The target was a RibD C-terminal domain-containing protein from Actinomycetes.

Target sequence: MHKVIVAQFVSLDGVTEDPDGSAGSAHGGWAFRYGPGPVSGDKFGLGSVLDTGVNLFGRTTWELFAGLFATRDDDFSRSLSAMDKLVASRGRPDLARWAHSSLLTGELAATVRERVRRQDVLVTGSGSLVDQLIAQDLVDEFRLLVFPIVLGKGRRIFDAASAPLDRRLVSSEDAGAGVLRQTYERKDA

Starting minibinder sequence: SEEEEKDELKEALLSLYPRLEKSKASEEEKRKMMRKIFMALRADDLDILIEAVDKVEDVLEKNANN

Backbone model:
């Protein structure tokens, strides 16, 4: 019933690294080349997942989002603050900074398998967490924004796969400027 | 309308991006502002977009090359 969902910006050749340029790579900032349409709003079509799911964060991403949104009262910030948040960290972040945040304890895979029994688990960005989920074939749904650029270098989304991951295309829609919004799901038995 | 105003702010943010890249701001400050632009576009919220434009413009003004 519930799903582990990965939402990612990807280049035509599968690169997920530094889409906004904030990591300083020579090939960064590529997501901004196509106007605001593909990168604005609920680009991944997450809908009700944003209401009832849990966001899985690495610590750095969680701290960034908390700093940006936790004390704001606009509709978007209130929606993010109301979502359950699960923070993967070996340290002890100040979870009180952002409502509904809890620490991921124990093994990532075991925690995700248990949590998905009762909530959709959303991962947006966070390449290290995505790699771990892919390596263990834990992703039920990929929501990709595929940008029409070949980067030729950088970390690629599926390099962590240990075997072929056959998937079913759910939808492929024009997101503007040659960017495609694609949803792939697990092939069920 | 609010949607038209948001569209104008989004275009403004994207026009500021190359100026930010070329500015004299530190690499850390540039990266912070780039992340702020990305998060503001994702939020698609008028107040967040206004704040992002103001912050990026402030960085550019403080680092202007006259």
């Amino acid at each position: 019933m519930h799903k582990v969902i990965v939402a990612q910006f990807v280049s035509l050749d599968g690169v997920t690294e530094d889409p906004d340029g904030s990591a300083g790579s020579a090939h960064g900032g590529w997501a901004f080349r196509y106007g605001p349409g593909p990168v604005s709003g609920d680009k991944f079509g997450l809908g009700s997942v944003l209401d009832t799911g849990v966001n899985l964060f690495g610590r750095t991403t969680w701290e960034l989002f908390a700093g940006l949104f936790a004390t704001r009262d606009d509709d978007f910030s209130r929606s993010l603050s109301a979502m359950d948040k699960l923070v993967a960290s070996r340290g002890r972040p100040d979870l009180a900074r952002w409502a509904h945040s809890s620490l991921l304890t124990g093994e990532l895979a075991a925690t995700v398998r248990e949590r998905v029994r009762r909530q959709d688990v959303l991962v947006t960005g966070s390449g290290s967490l995505v790699d771990q989920l892919i390596a263990q074939d834990l992703v039920d749904e990929f929501r990709l924004l595929v940008f029409p650029i070949v980067l030729g270098k950088g970390r690629r989304i599926f390099d962590a796969a240990s075997a072929p991951l056959d998937r079913r295309l759910v939808s492929s829609e024009d997101a503007g400027a040659g960017v495609l919004r694609q949803t792939y799901e697990r092939k069920d038995a | 309308s609010e949607e038209e105003e948001k569209d104008e702010l989004k275009e403004a943010l994207l026009s500021l991006y190359p100026r930010l890249e070329k500015s004299k701001a530190s690499e850390e400050e540039k990266r912070k502002m780039m992340r702020k632009i990305f998060m503001a576009l994702r939020a698609d919220d008028l107040d967040i977009l206004i704040e992002a434009v103001d912050k990026v413009e402030d960085v550019l003004e403080k680092n202007a090359n006259n």

All structures and binding outcomes described here came from computational prediction, and none was measured.

## Trial 1: position 14

The first substitution, p.Leu14Glu, fell in the binder's first helix. The starting design could not be placed reliably on the target, so Leu14 had no assignable contacts.

The change was predicted to be deleterious and was dropped. The variant had no dependable placement either, leaving no contacts to explain the result.

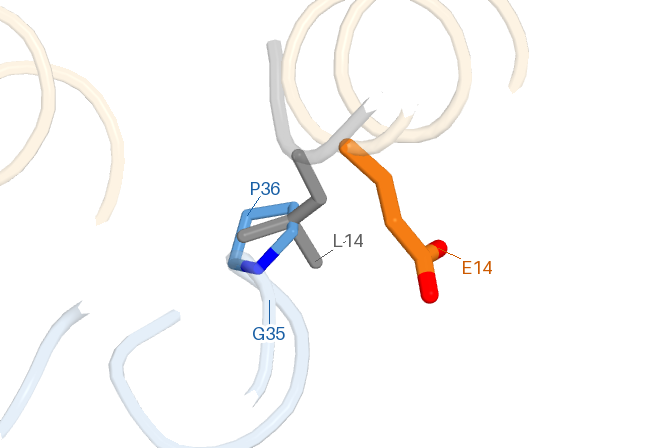
Close-up of p.Leu14Glu with the binders overlaid, showing the old side chain in gray, the new one in orange, and target Gly35 and Pro36 in blue. Throughout, dashed lines are the polar contacts of just the one model drawn; some don't hold up in repeat predictions, and the text doesn't count them.

## Trial 2: position 48

In the binder's third helix, p.Ile48Asp replaced another hydrophobic residue whose partners were unknown.

This too was predicted to be deleterious, and the starting design stayed. The binding mode remained uncertain, so any cost of trading a nonpolar side chain for a short acid could only be guessed at.

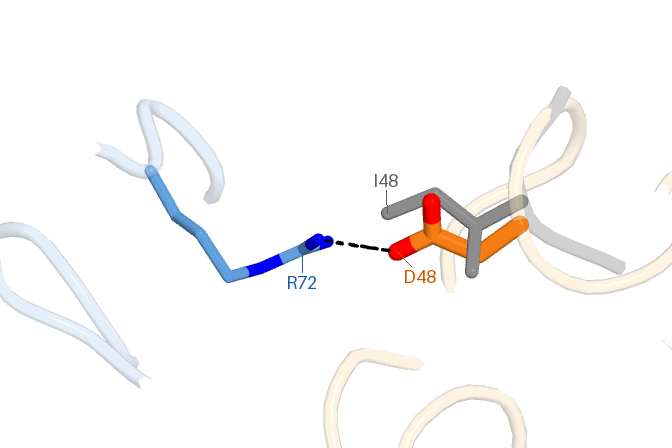
Overlay of the binders at p.Ile48Asp, near target Arg72.

## Trial 3: position 42

The substitution p.Arg42Gln removed a positive charge from the binder's second helix, again with no known contacts for the original residue.

It was predicted to be beneficial and gave the best design so far, which now docked in a defined way. Gln42 only grazed target Val39, Gly41, Lys43, Phe65 and Phe76. The gain probably came from removing arginine, whose charge would sit poorly beside a lysine and several nonpolar side chains.

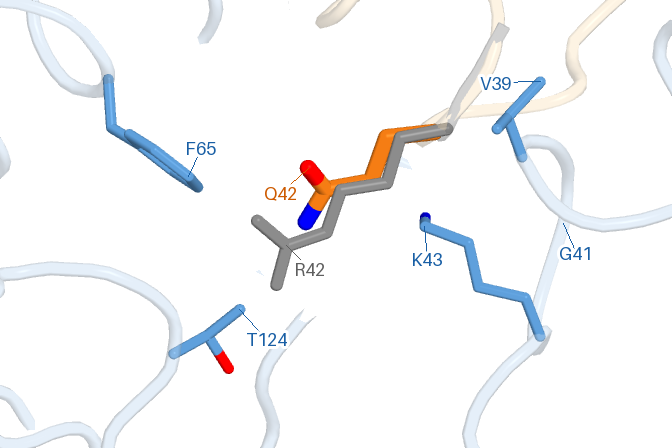
The p.Arg42Gln site with target Val39, Gly41, Lys43, Phe65 and Thr124.

## Trial 4: positions 35 and 41

Both halves of p.Arg35Gln/p.Leu41Arg lay in the second helix. Binder Arg35 had hydrogen-bonded to target Ser22 and rested against it and Leu64. Binder Leu41 had packed against target Phe32, Val39 and Ser40, with a main-chain hydrogen bond to Gly41.

The pair was predicted to be strongly deleterious and was discarded. No reliable docking survived. Forcing a charge into the leucine's largely nonpolar site was a plausible cause, but the loss of Arg35 could also have mattered.

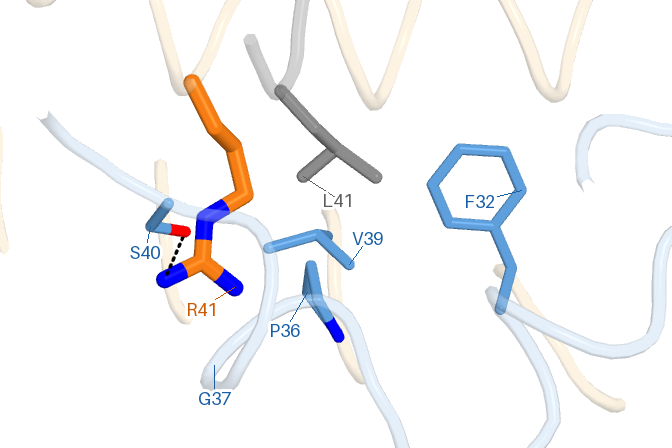
The p.Leu41Arg site with target Phe32, Pro36, Gly37, Val39 and Ser40.

## Trial 5: position 17

Next came p.Tyr17Gln in the first helix, where the tyrosine had lain against target Phe32 and hydrogen-bonded to the backbone of target Asp20.

The prediction was deleterious, so Tyr17 stayed. The variant could not be positioned with confidence. Glutamine can form hydrogen bonds, but it presumably lacked the reach and the flat aromatic face that suited this spot.

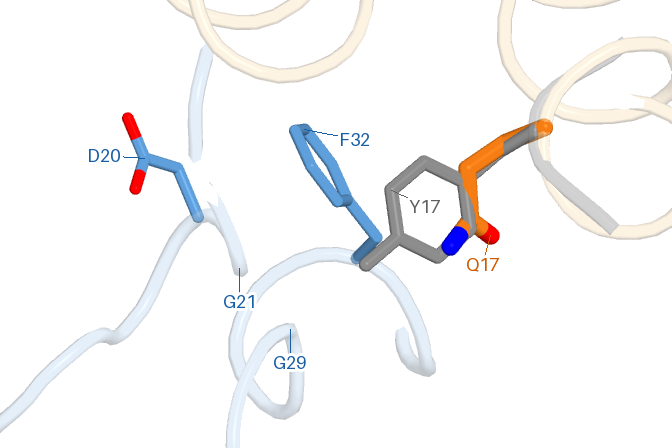
Target Asp20, Gly21, Gly29 and Phe32 around p.Tyr17Gln.

## Trial 6: position 11

Earlier in the same helix, p.Glu11Trp replaced a glutamate that had leaned on target Pro36.

This was predicted to be beneficial and joined Gln42 in the best design so far. Trp11 covered target Gly35 as well as Pro36. Glycine leaves its backbone exposed and proline offers a nonpolar ring, so this loop likely suited a broad indole better than a carboxylate.

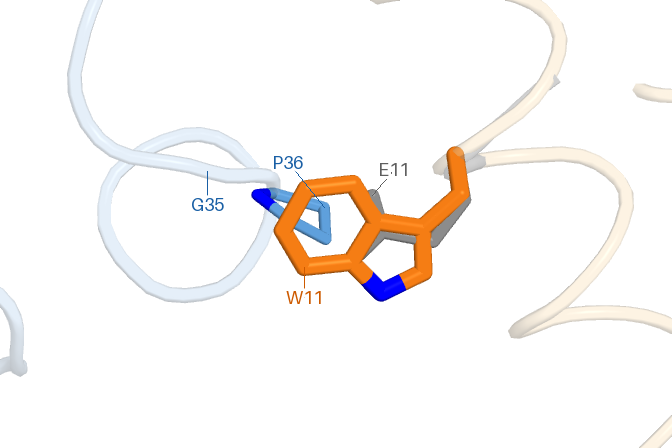
Close-up of p.Glu11Trp beside target Gly35 and Pro36.

## Trial 7: position 31

With p.Arg31Lys, one basic residue replaced another in the second helix. The arginine had touched target Ser22 and Ala23.

The exchange was predicted to be neutral and was not carried forward. Lys31 kept the contact with Ser22 but not with Ala23, suggesting that the latter mattered little and that either long, basic side chain would serve.

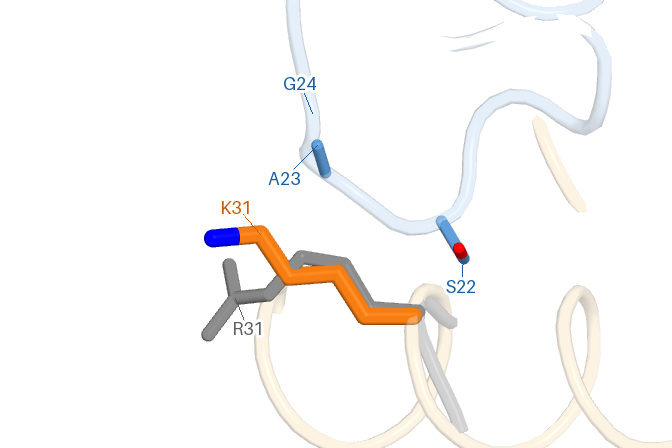
The p.Arg31Lys site with target Ser22, Ala23 and Gly24.

## Trial 8: positions 10 and 31

The combination p.Lys10Glu/p.Arg31Met altered the first and second helices together. Binder Lys10 had packed against target Pro36 and Ser40, and binder Arg31 against target Ser22 and Ala23.

A strongly deleterious effect was predicted, and neither change was kept. The complex lost its defined arrangement. Two positive charges had gone and a negative one had arrived, perhaps unhelpfully for a target site with several aspartates, but the substitutions' separate effects were unknown.

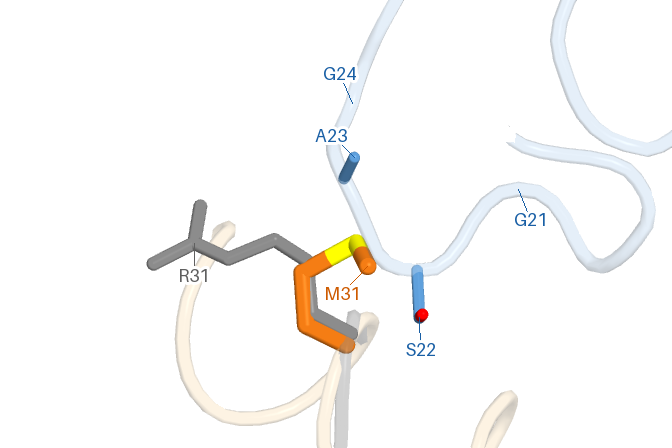
Overlay of the binders at p.Arg31Met, with target Gly21, Ser22, Ala23 and Gly24.

## Trial 9: position 37

The substitution p.Ile37Val trimmed one carbon from a second-helix residue that had contacted target Phe32.

It was predicted to be deleterious, and isoleucine was retained. Val37 still reached Phe32, while binder Arg31 lost touch with target Ala23. Since that same loss had been tolerated with Lys31, looser packing around the phenylalanine seemed the likelier explanation.

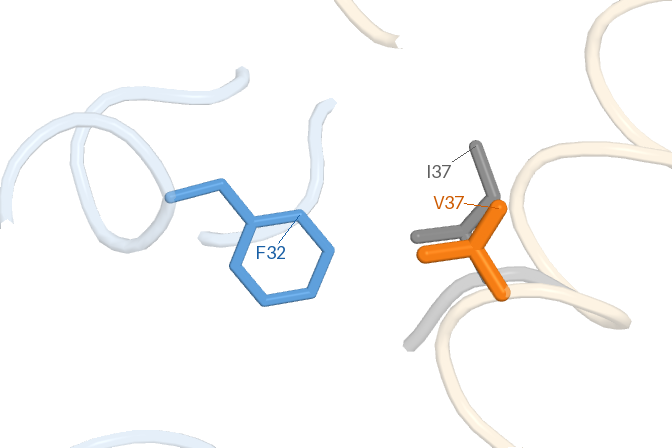
Close-up of p.Ile37Val with target Phe32.

## Trial 10: positions 10 and 47

In p.Lys10Trp/p.Asp47Gln, the lysine lying on target Pro36 and Ser40 was changed along with a third-helix aspartate that had only brushed target Arg72.

Together they were predicted to be strongly deleterious and were set aside. The binder no longer had a credible placement. Tryptophan may have crowded the target loop, or the aspartate's charge may have helped near Arg72; the trial could not separate these possibilities.

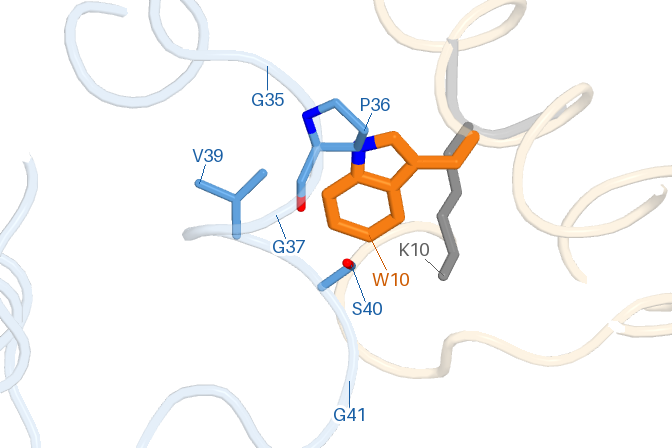
Overlay of the binders at p.Lys10Trp, with target Gly35, Pro36, Gly37, Val39, Ser40 and Gly41.

## Trial 11: position 45

The charge reversal p.Asp45Arg lay in the loop between the binder's second and third helices. Asp45 had pressed against target Asp74, bringing like charges close together.

The reversal was predicted to be deleterious, so Asp45 remained. Arg45 did form a salt bridge with target Asp73 and still touched Asp74, while binder Tyr17 and Gln42 gained contacts with target Gly29 and Phe76, respectively. However, binder Met39 came away from target Phe65, Ala43 from Phe76, and Ile48 from Phe69. The lost hydrophobic packing apparently outweighed the better charge pairing.

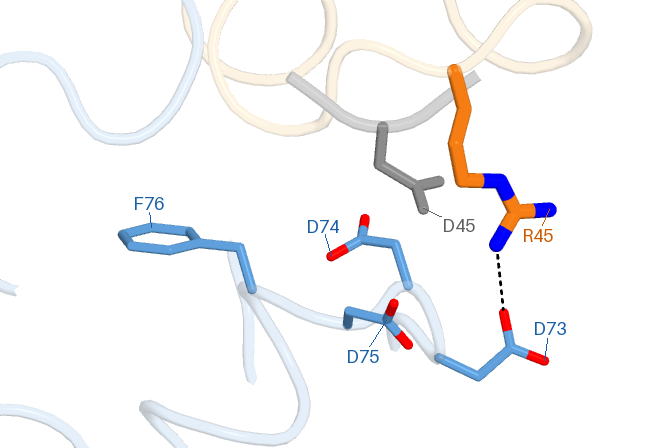
Target Asp73, Asp74, Asp75 and Phe76 around p.Asp45Arg.

## Trial 12: position 43

At the end of the second helix, p.Ala43Tyr enlarged a residue that had sat against target Phe76.

This was predicted to be deleterious and was not adopted. The variant could not be docked reliably. With alanine's methyl group already meeting the target's ring, there was probably too little room for a tyrosine.

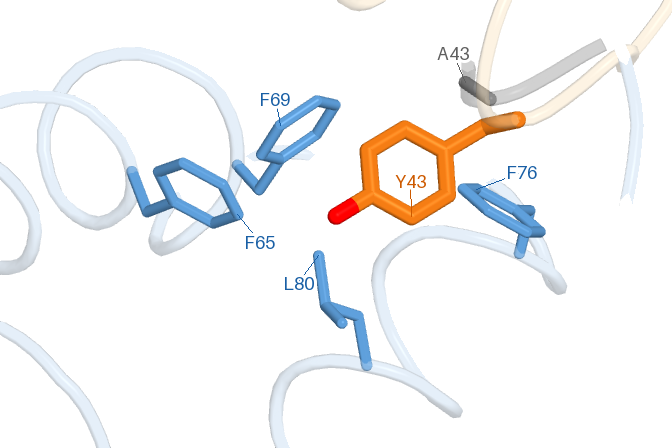
The p.Ala43Tyr site with target Phe65, Phe69, Phe76 and Leu80.

## Trial 13: position 41

On its own, p.Leu41Val shortened the residue that had nestled among target Phe32, Val39 and Ser40 and shared a backbone hydrogen bond with target Gly41.

The effect was predicted to be strongly deleterious, and leucine stayed. The defined binding mode was lost, as it had been in the variant containing Arg41. Nonpolar character alone was apparently not enough: valine has less reach, and its branch next to the backbone is less comfortable in a helix.

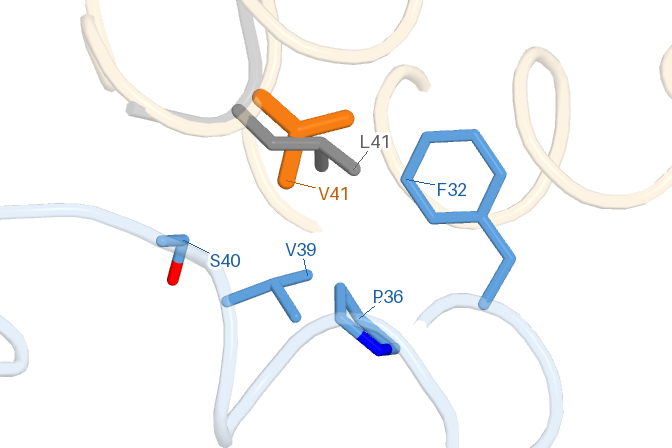
Close-up of p.Leu41Val with target Phe32, Pro36, Val39 and Ser40.

## Trial 14: positions 10 and 38

The pair p.Lys10Arg/p.Phe38Met changed the lysine contacting target Pro36 and Ser40, plus a second-helix phenylalanine that had packed against target Phe9, Asp20 and Phe32.

Predicted to be beneficial, both substitutions entered the best design so far. Arg10 touched only Pro36, whereas Met38 kept the phenylalanine's partners and added target Val39. Flexible methionine may have fitted the site better, and arginine preserved the charge missing from the other position 10 variants, but neither could be credited alone.

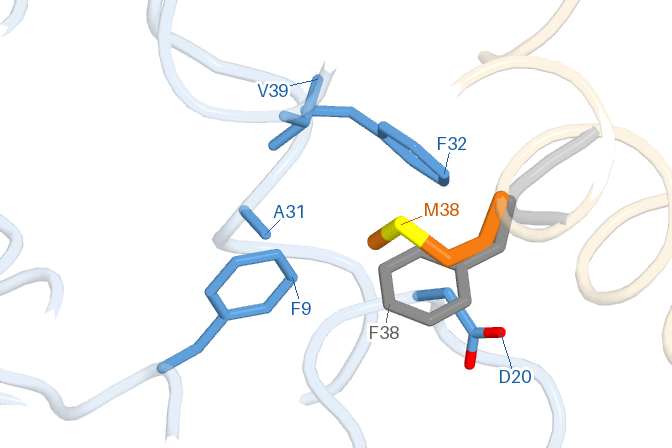
The p.Phe38Met site with target Phe9, Asp20, Ala31, Phe32 and Val39.

## Trial 15: position 48

With p.Ile48Pro, proline entered the third helix in place of an isoleucine now seen to contact target Phe69, Asp74 and Phe76.

It was predicted to be deleterious and was left behind. Pro48 retained only Asp74. Elsewhere, binder Gln42 gained packing against target Phe76, and binder Arg35 lost its hydrogen bond to target Ser22. Like aspartate earlier, proline probably could not supply the hydrophobic reach that the phenylalanines called for.

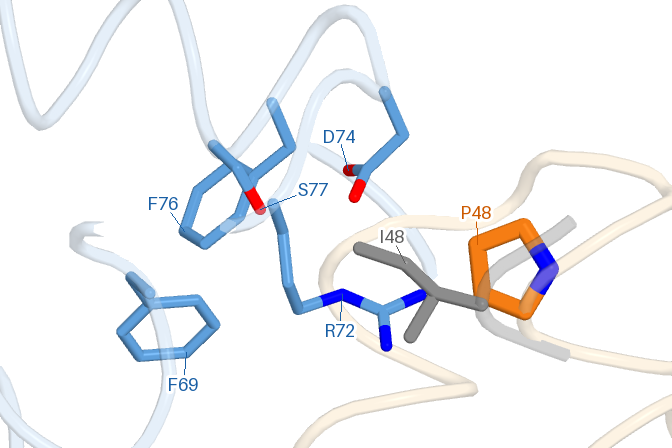
Target Phe69, Arg72, Asp74, Phe76 and Ser77 around p.Ile48Pro.

## Trial 16: position 42

The substitution p.Gln42Tyr replaced the glutamine, which had made only glancing contact with target Val39, Gly41, Lys43 and Phe76.

This change was predicted to be beneficial and was kept. Tyr42 packed against target Phe65 and Phe76, although binder Arg35 lost its hydrogen bond to target Ser22 and binder Met38 its contact with target Val39. Tyrosine, uncharged like glutamine, likely added aromatic packing worth more than those losses.

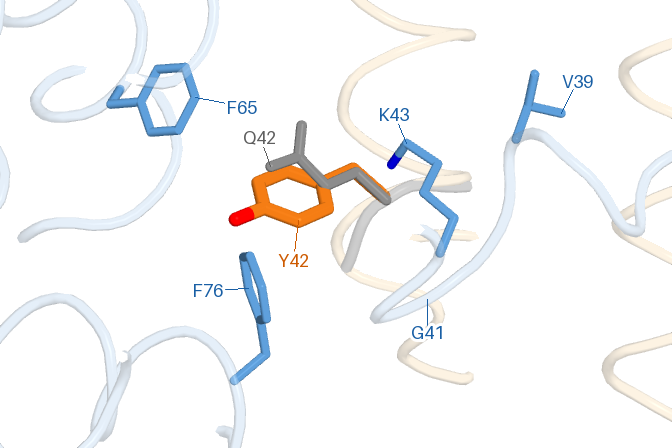
Close-up of p.Gln42Tyr with target Val39, Gly41, Lys43, Phe65 and Phe76.

## What the predictions favored

The best design overall carried p.Lys10Arg/p.Glu11Trp/p.Phe38Met/p.Arg42Tyr. It had a confidently modelled interface and was predicted to bind far better than the starting design.

Final sequence: SEEEEKDELRWALLSLYPRLEKSKASEEEKRKMMRKIMMALYADDLDILIEAVDKVEDVLEKNANN

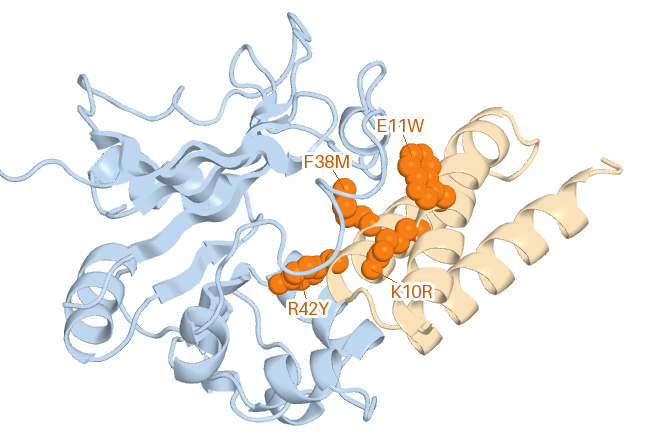
The whole final complex, with the target in pale blue, the binder in pale orange and side chains that differ from the start as orange spheres.

The predictions favored well-fitted hydrophobic packing on two target patches. Around target Phe32, the preferred binder residues were an aromatic Tyr17, a full-length Ile37 and, especially, Leu41, with Met38 and Leu14 completing the surface. On the cluster of target Phe65, Phe69 and Phe76, the models favored an uncharged aromatic at binder position 42, a small residue at 43 and a sizeable aliphatic one at 48. Binder Met39 also lay there but was never varied.

At the edges, a broad ring at binder position 11 suited target Gly35 and Pro36. Basic residues at binder positions 10 and 31 looked the safer choice, though they were removed only in paired substitutions.

The predictions argued against placing charge in the hydrophobic patches, shortening the side chains that filled them, or adding bulk at binder position 43. They also disfavored gaining a salt bridge at the expense of packing on the target's phenylalanines.